A nanobody against an AraC family ligand binding domain, mutation by mutation

The starting design is a 125-residue nanobody that sits along a strand of its target, an AraC family ligand binding domain-containing protein from Chloroflexota. All structures and binding changes described here are computer predictions, not measurements.

Target sequence: MELKITPWTKEETATADELLEQMDDYDSKVYRWASPPDYVFAGHTHGYHKLLYVVEGSIKFDFPTRHKSVTLNPGDRLELPAGIRHSAIAGASGVECLEAHIY

Starting nanobody: EVQLVESGGGVVQPGGSLRLSCAASGFTFSGYAMYWYRQAAGIERELIASIYNNNWALYVDSVKGRFTISRDNSENTMYLQMNSLRAEDTGLYYCAKGARPTGWIEYNAEFMDYWGQGTLVTVSS

Structure prediction before any mutation:
Amino acid sequence: MELKITPWTKEETATADELLEQMDDYDSKVYRWASPPDYVFAGHTHGYHKLLYVVEGSIKFDFPTRHKSVTLNPGDRLELPAGIRHSAIAGASGVECLEAHIY
Amino acid sequence: EVQLVESGGGVVQPGGSLRLSCAASGFTFSGYAMYWYRQAAGIERELIASIYNNNWALYVDSVKGRFTISRDNSENTMYLQMNSLRAEDTGLYYCAKGARPTGWIEYNAEFMDYWGQGTLVTVSS
């Protein structure tokens, strides 16, 4: 798995059901969560691969070891390999996400 | 020991109001997001409202504009103000505590480590 951002490109707004259907191809539990505006997710790493979709709001990810920063908006997909150091901050309207862990 | 005790349920006519309370003890209440779930007969529990520790709240669409979740951290109590009640609001109402003192709202019920016993709300004419 490579660090990959796949933006939403359709004109209609992505729905949680559509995003859940895209995640059904994985044999992994889906976690759904929401964070208030401006919440800071402190920098860390995970021992698992992460798949993340934004349902509503926005979240900005920073990957300091990759010199990369990206803001994810509704429908956007992040594939985050294990061991990649990252931090994040929820946008001004907060964020709601669907997340799966791949081992 | 963690305890969550709901109260305020009862019988009310459609269009009426009720205020539910959840009294919490046995943990640092202000450190946790708190949740209201409801369960209609024959259906799994559903999340209806959640509140972060700073009064930021989320609602499912079916209760937006009618229900208001709130909390008083000095009294270790969460509330649910229910207005414009409908027959489909009938059910057993549970408060729940997230398993971790997180900075976010968890939607998956399996992340709730303690539940109240529920308070019954019946909306009938």
């Amino acid at each position: 798995m490579e660090l990959k951002i796949t933006p939403w490109t359709k004109e209609e707004t992505a729905t949680a059901d559509e995003l859940l259907e895209q995640m059904d191809d994985y044999d992994s539990k889906v976690y759904r969560w929401a964070s208030p505006p401006d919440y800071v997710f402190a920098g860390h790493t995970h021992g698992y691969h992460k798949l993340l979709y934004v349902v509503e709001g926005s979240i900005k990810f920073d990957f300091p070891t990759r010199h990369k920063s990206v803001t994810l908006n509704p429908g956007d997909r992040l594939e985050l390999p294990a061991g990649i150091r990252h931090s994040a901050i929820a946008g001004a309207s907060g964020v709601e996400c669907l997340e799966a862990h791949i081992y | 020991e963690v305890q969550l005790v709901e109260s305020g349920g009862g019988v009310v006519q459609p269009g009426g109001s009720l205020r539910l309370s959840c009294a919490a003890s046995g943990f640092t209440f202000s450190g946790y997001a708190m949740y209201w779930y409801r369960q209609a007969a024959g259906i799994e529990r559903e999340l209806i409202a959640s509140i972060y520790n700073n009064n930021w709240a989320l609602y499912v669409d079916s209760v937006k504009g009618r229900f208001t979740i709130s909390r008083d951290n000095s009294e270790n109590t969460m509330y649910l103000q229910m207005n414009s009640l409908r027959a489909e609001d009938t059910g057993l109402y549970y408060c729940a505590k997230g398993a971790r003192p997180t900075g976010w709202i968890e939607y998956n019920a399996e992340f709730m480590d303690y539940w109240g016993q529920g308070t019954l709300v019946t909306v009938s004419s």

Residues are numbered sequentially along each chain, not by an antibody scheme. Most contacts come from the nanobody's third binding loop, CDR3. Its I105 and Y107 form backbone-to-backbone hydrogen bonds with target A34 and R32, and its N108 bonds to the backbone of target V30 and R32. In the same loop, W104 rests against target S35, Y39 and F41, E110 forms a salt bridge with target K29, and F111 leans on target Y31. From CDR2, Y52 meets target P36, and W56 covers the target from A34 to P37.

Each variant is compared with the parent sequence, meaning the best design so far.

The I105M variant is judged equivalent to the parent sequence in predicted binding. Methionine keeps isoleucine's hydrogen bond with target A34, which uses only backbone atoms. Elsewhere, binder W56 loses contact with target A34, and binder Y107 loses its contact with target W33 and its hydrogen bond to target E96, at no apparent cost. The parent keeps isoleucine.

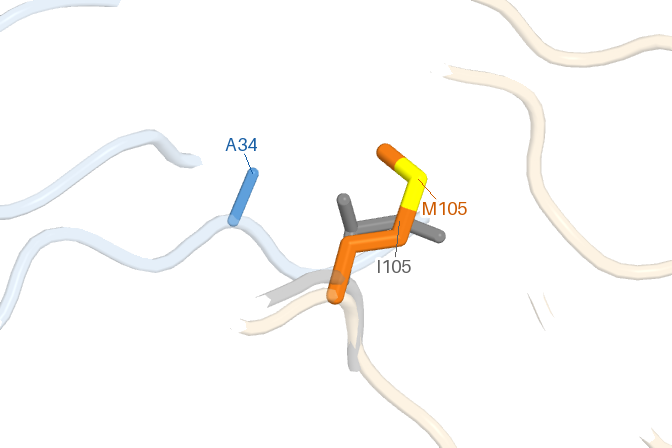
I105M beside target A34, with the old side chain in gray, the new one in orange and the target residue in blue. In every panel, a dashed line is a polar contact in that particular model; the text follows the consensus of the predictions, so the two can differ.

When Y107F is applied, binding is expected to strengthen. Phenylalanine keeps the backbone bond to target R32 and, like tyrosine, lies against target R32, W33, A34 and E96. Only the hydroxyl and its hydrogen bond to E96 disappear. A polar group must shed water to enter an interface, and this bond may not repay that cost. Y107F joins the parent sequence.

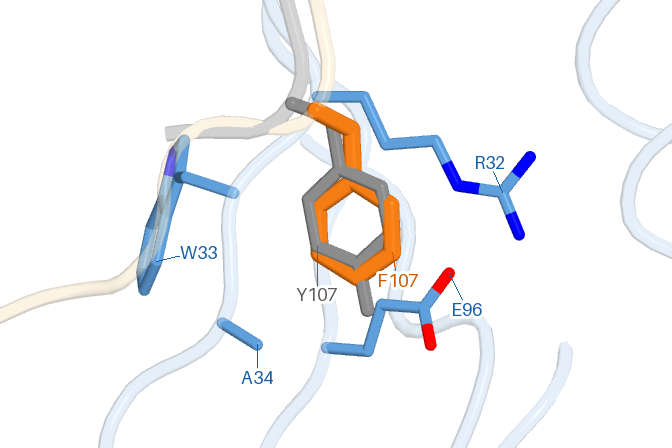
Y107F with target R32, W33, A34 and E96.

With F107I, the prediction is a looser binder than the new parent. Phenylalanine spans target R32, W33, A34 and E96, whereas the isoleucine variant cannot be placed reliably on the target. A shorter, branched side chain probably cannot stand in for the flat ring, even though both are hydrophobic.

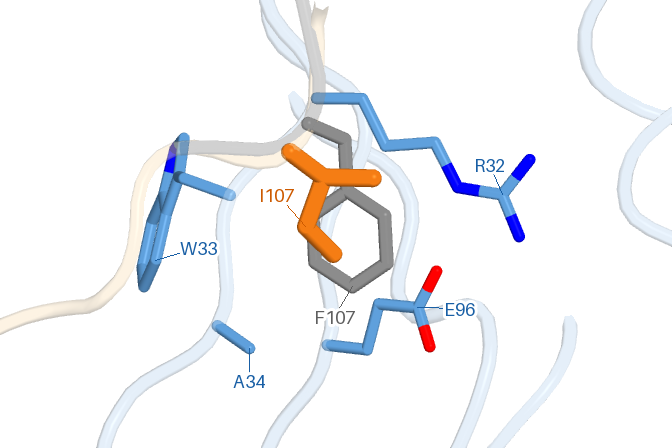
F107I with target R32, W33, A34 and E96.

Introducing F107R sharply lowers predicted affinity. No dependable arrangement of the complex emerges, so arginine's contacts are unknown. It could in principle pair with target E96, but it also removes the ring and would bring a positive charge near target R32, either of which might account for the loss.

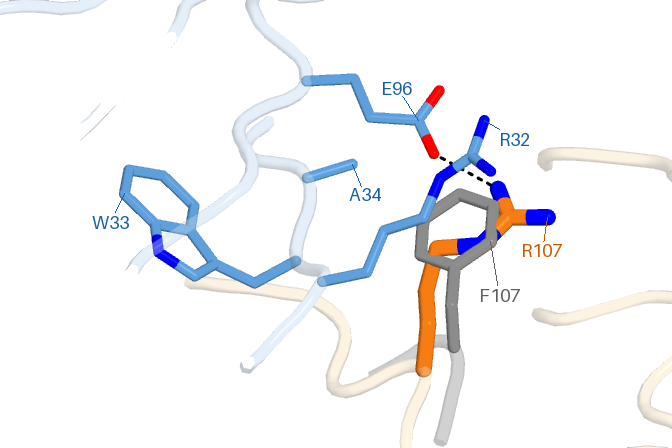
F107R with target R32, W33, A34 and E96.

The I105F variant shows much poorer predicted binding. Isoleucine holds its backbone against target A34, but with phenylalanine the nanobody's position becomes uncertain. A rigid ring may be hard to fit where flexible methionine is tolerated.

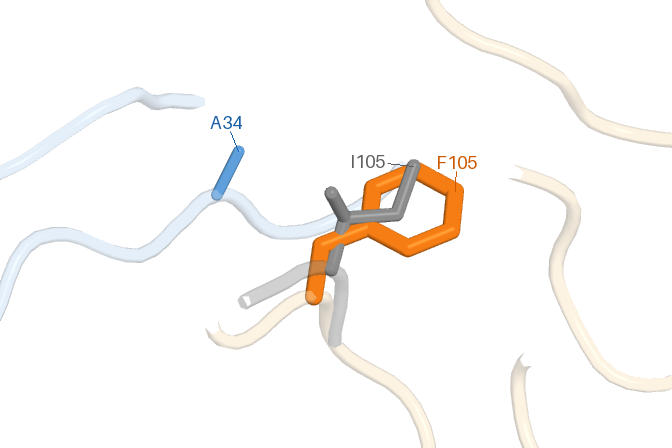
I105F beside target A34.

Set against the parent sequence, F107T is predicted to bind far more weakly. The ring that covers target R32, W33, A34 and E96 is gone, and the modelled complex is too uncertain to read. Threonine is small and polar, so it would probably leave much of that surface bare.

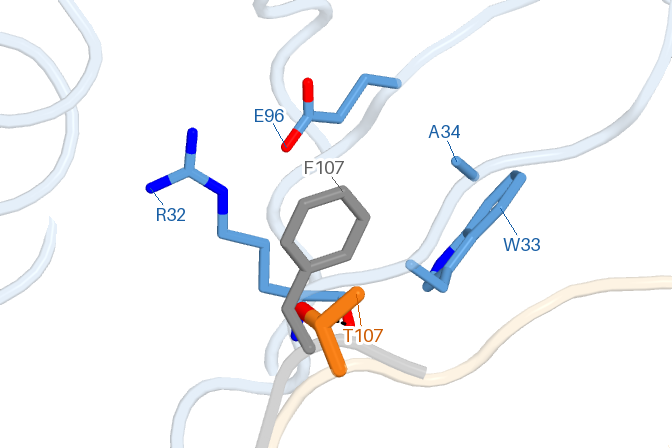
F107T with target R32, W33, A34 and E96.

With F107W in place, binding is expected to weaken. Tryptophan keeps the backbone bond to target R32 and still rests on target R32 and E96, but it loses phenylalanine's contacts with target W33 and A34. The larger ring system apparently cannot settle into the same space. Phenylalanine stays.

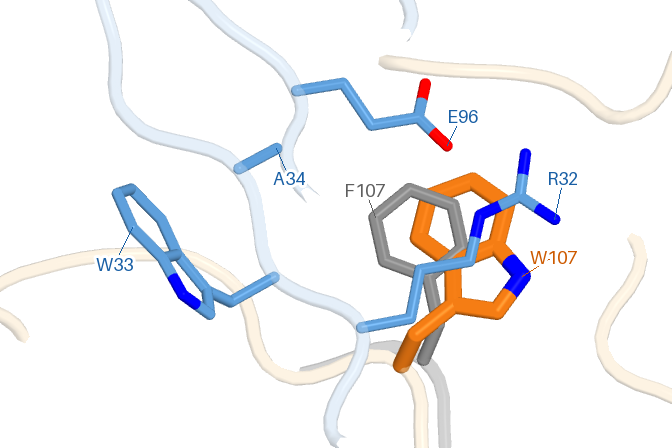
F107W with target R32, W33, A34 and E96.

W56F gives a binder that is modelled as looser than the parent. Tryptophan reaches across target A34, S35, P36 and P37, while phenylalanine touches only the prolines. Aromatic faces pack well against proline, but the double ring seems necessary to cover the neighboring strand too.

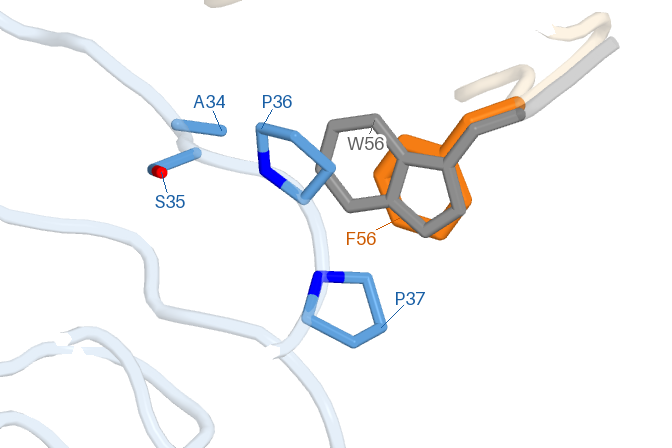
W56F with target A34, S35, P36 and P37.

Putting E110L into the binder greatly reduces its computed affinity. Glutamate both lies against target K29 and pairs with its charge, whereas the leucine variant has no trustworthy placement. Leucine cannot form a salt bridge, which suggests that the charge pairing matters.

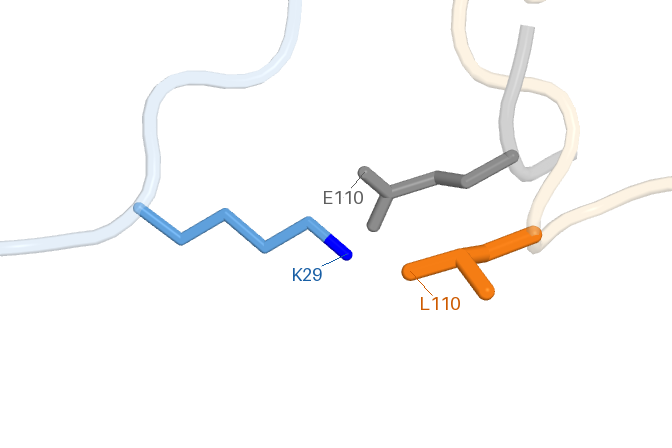
E110L beside target K29.

The E110D variant shows poorer predicted binding. Aspartate keeps the negative charge but is one carbon shorter, and glutamate's salt bridge and packing give way to a glancing contact with target K29. Binder N108 also loses its hydrogen bond to the backbone of target R32. In this parent, reach appears to matter along with charge.

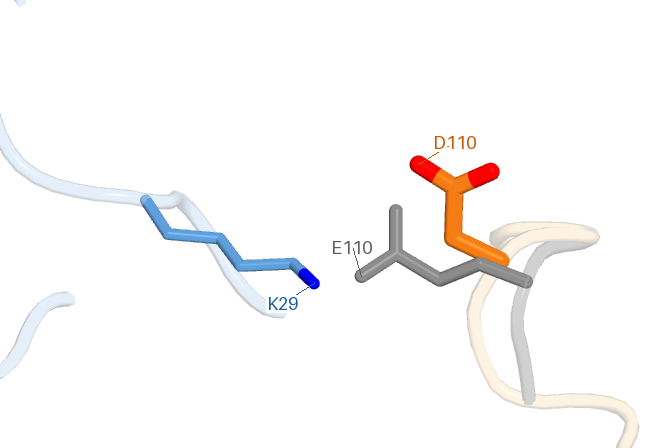
E110D beside target K29.

W56Y is judged worse than the parent sequence in predicted binding. The complex is not modelled firmly enough to say what remains of tryptophan's contacts with target A34 through P37. As with phenylalanine, a single ring may be too small for this stretch, and the parent keeps tryptophan.

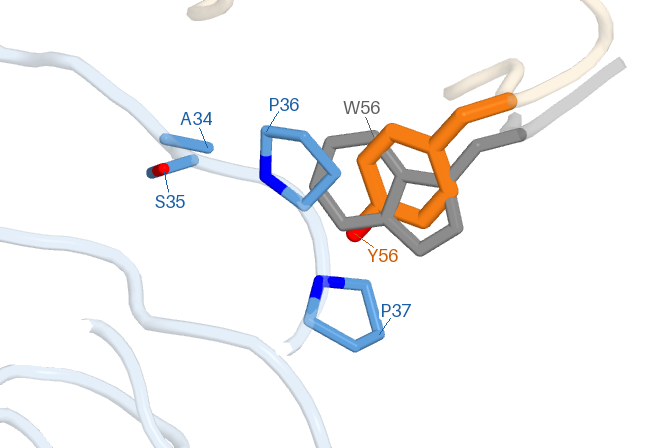
W56Y with target A34, S35, P36 and P37.

When N108T is applied, the predicted hold on the target weakens. Asparagine hydrogen bonds to the backbone of target V30 and R32, while the threonine variant finds no convincing fit. An amide can donate and accept hydrogen bonds through separate atoms, and threonine's shorter side chain probably cannot bridge the same partners.

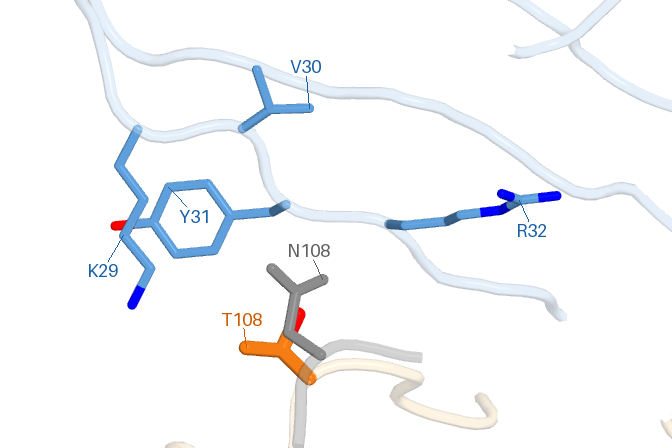
N108T with target K29, V30, Y31 and R32.

For E106Q, the prediction is a binder on par with the parent. Glutamate and glutamine both merely graze target R32 and W33, so the charge seems to contribute little despite the nearby arginine. The mutation is not carried forward.

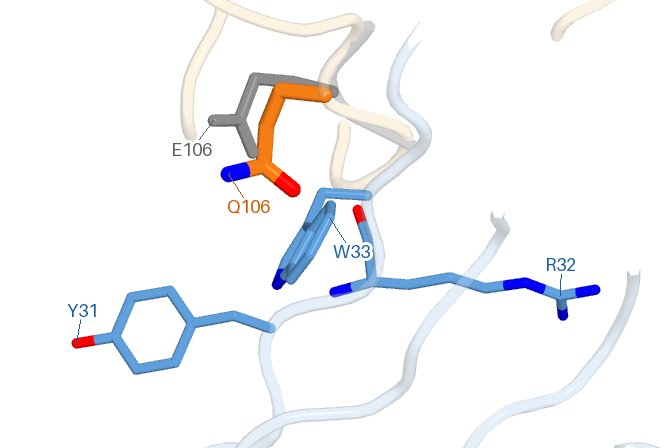
E106Q with target Y31, R32 and W33.

Introducing F111L raises predicted affinity. Leucine sits against target Y31, just as phenylalanine does, so the contacts alone do not explain the gain. The smaller hydrophobic side chain may fit the tyrosine more comfortably. F111L joins Y107F in the parent sequence.

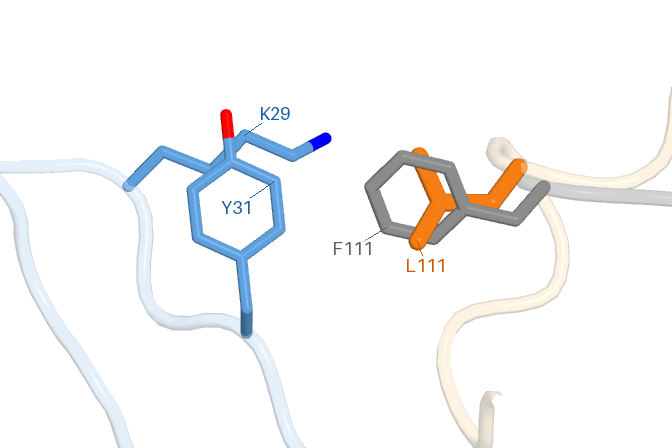
F111L with target K29 and Y31.

The Y52L variant shows much better predicted binding. Both side chains rest on target P36, and no new contact at this position accounts for so large a change. One possibility is that a more compact residue lets CDR2 settle more easily against the target's loop. Y52L is carried forward.

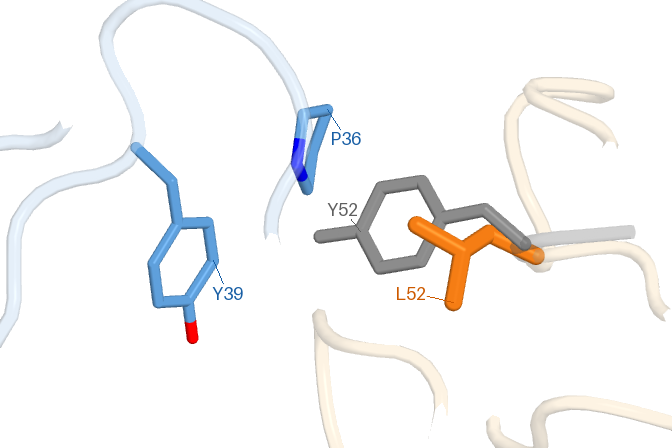
Y52L with target P36 and Y39.

E110D, now made in the parent carrying both new leucines, is judged equivalent in predicted binding. Aspartate gives up glutamate's packing against target K29 but this time keeps the salt bridge. That may be why a mutation that was costly earlier is neutral here, and it shows how an outcome can depend on the surrounding sequence. The parent keeps glutamate.

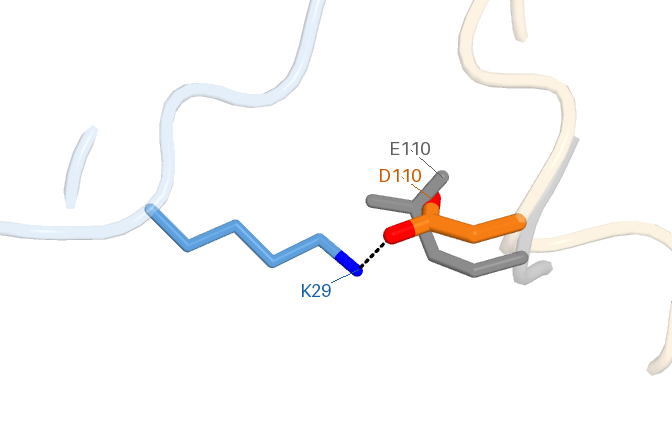
E110D beside target K29.

When L52N is applied, binding is expected to stay about the same. Leucine lies against target P36, while asparagine hardly reaches it. Since a small polar residue does about as well, the gain from Y52L may owe more to removing tyrosine's bulk than to leucine's hydrophobic contact. Leucine stays.

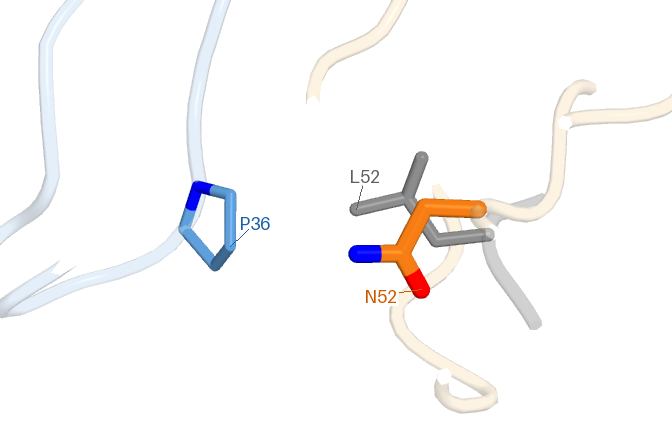
L52N beside target P36.

I105Y gives a binder predicted to be far looser than the parent. Tyrosine keeps the backbone bond with target A34 and adds packing against that residue, but binder W56 loses its contacts with target A34 and S35. The ring may crowd the tryptophan away, which would also fit the result for I105F. A contact gained at one position can come at a neighbor's expense.

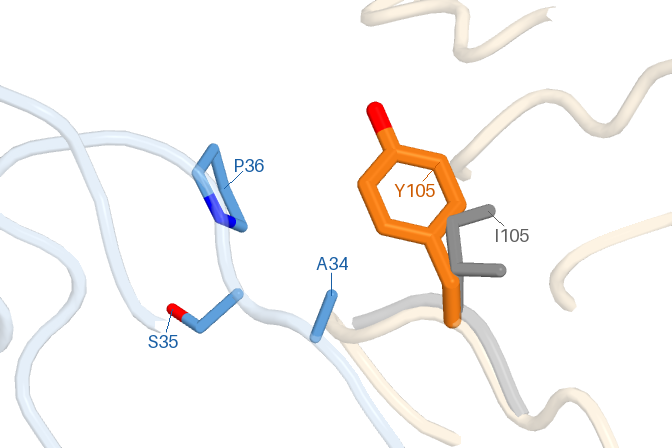
I105Y with target A34, S35 and P36.

The best design overall carries Y52L, Y107F and F111L. Its interface is modelled with confidence, and its predicted binding is far better than that of the starting nanobody.

Final sequence: EVQLVESGGGVVQPGGSLRLSCAASGFTFSGYAMYWYRQAAGIERELIASILNNNWALYVDSVKGRFTISRDNSENTMYLQMNSLRAEDTGLYYCAKGARPTGWIEFNAELMDYWGQGTLVTVSS

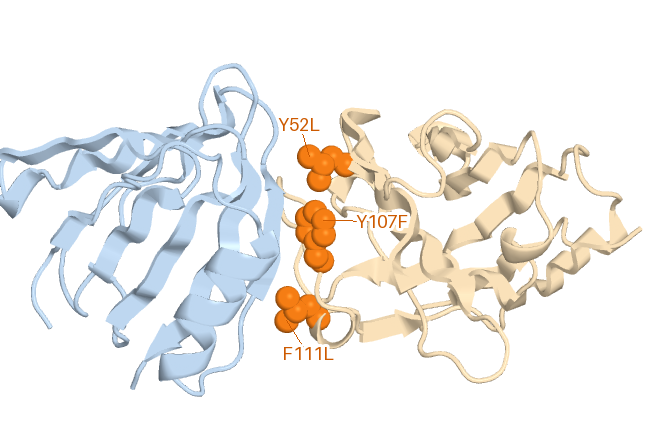
The whole final complex, with the target in pale blue, the binder in pale orange and the side chains changed by Y52L, Y107F and F111L as orange spheres.

Against this target, the predictions favor a CDR3 that hydrogen bonds to the backbone from target V30 to A34, using the binder's own backbone at 105 and 107 and an asparagine at 108. Two aromatic positions on the binder are particular about size: phenylalanine is the best of the residues tried at 107, over target R32 to A34, and tryptophan is the best at 56, over target A34 to P37. Binder W104 also covers target W33, S35, Y39 and F41 in the final design, though no variant tests its importance.

Around that core, the predictions favor an acidic residue at binder position 110 that reaches target K29, with glutamate more dependable than aspartate. They prefer leucine at 111 against target Y31, and a compact residue, leucine or asparagine, at 52 near target P36. Isoleucine or methionine serves at 105, and glutamate or glutamine at 106. They argue against phenylalanine or tyrosine at 105, a single ring at 56, a nonaromatic or oversized residue at 107, threonine at 108, and leucine in place of the charge at 110.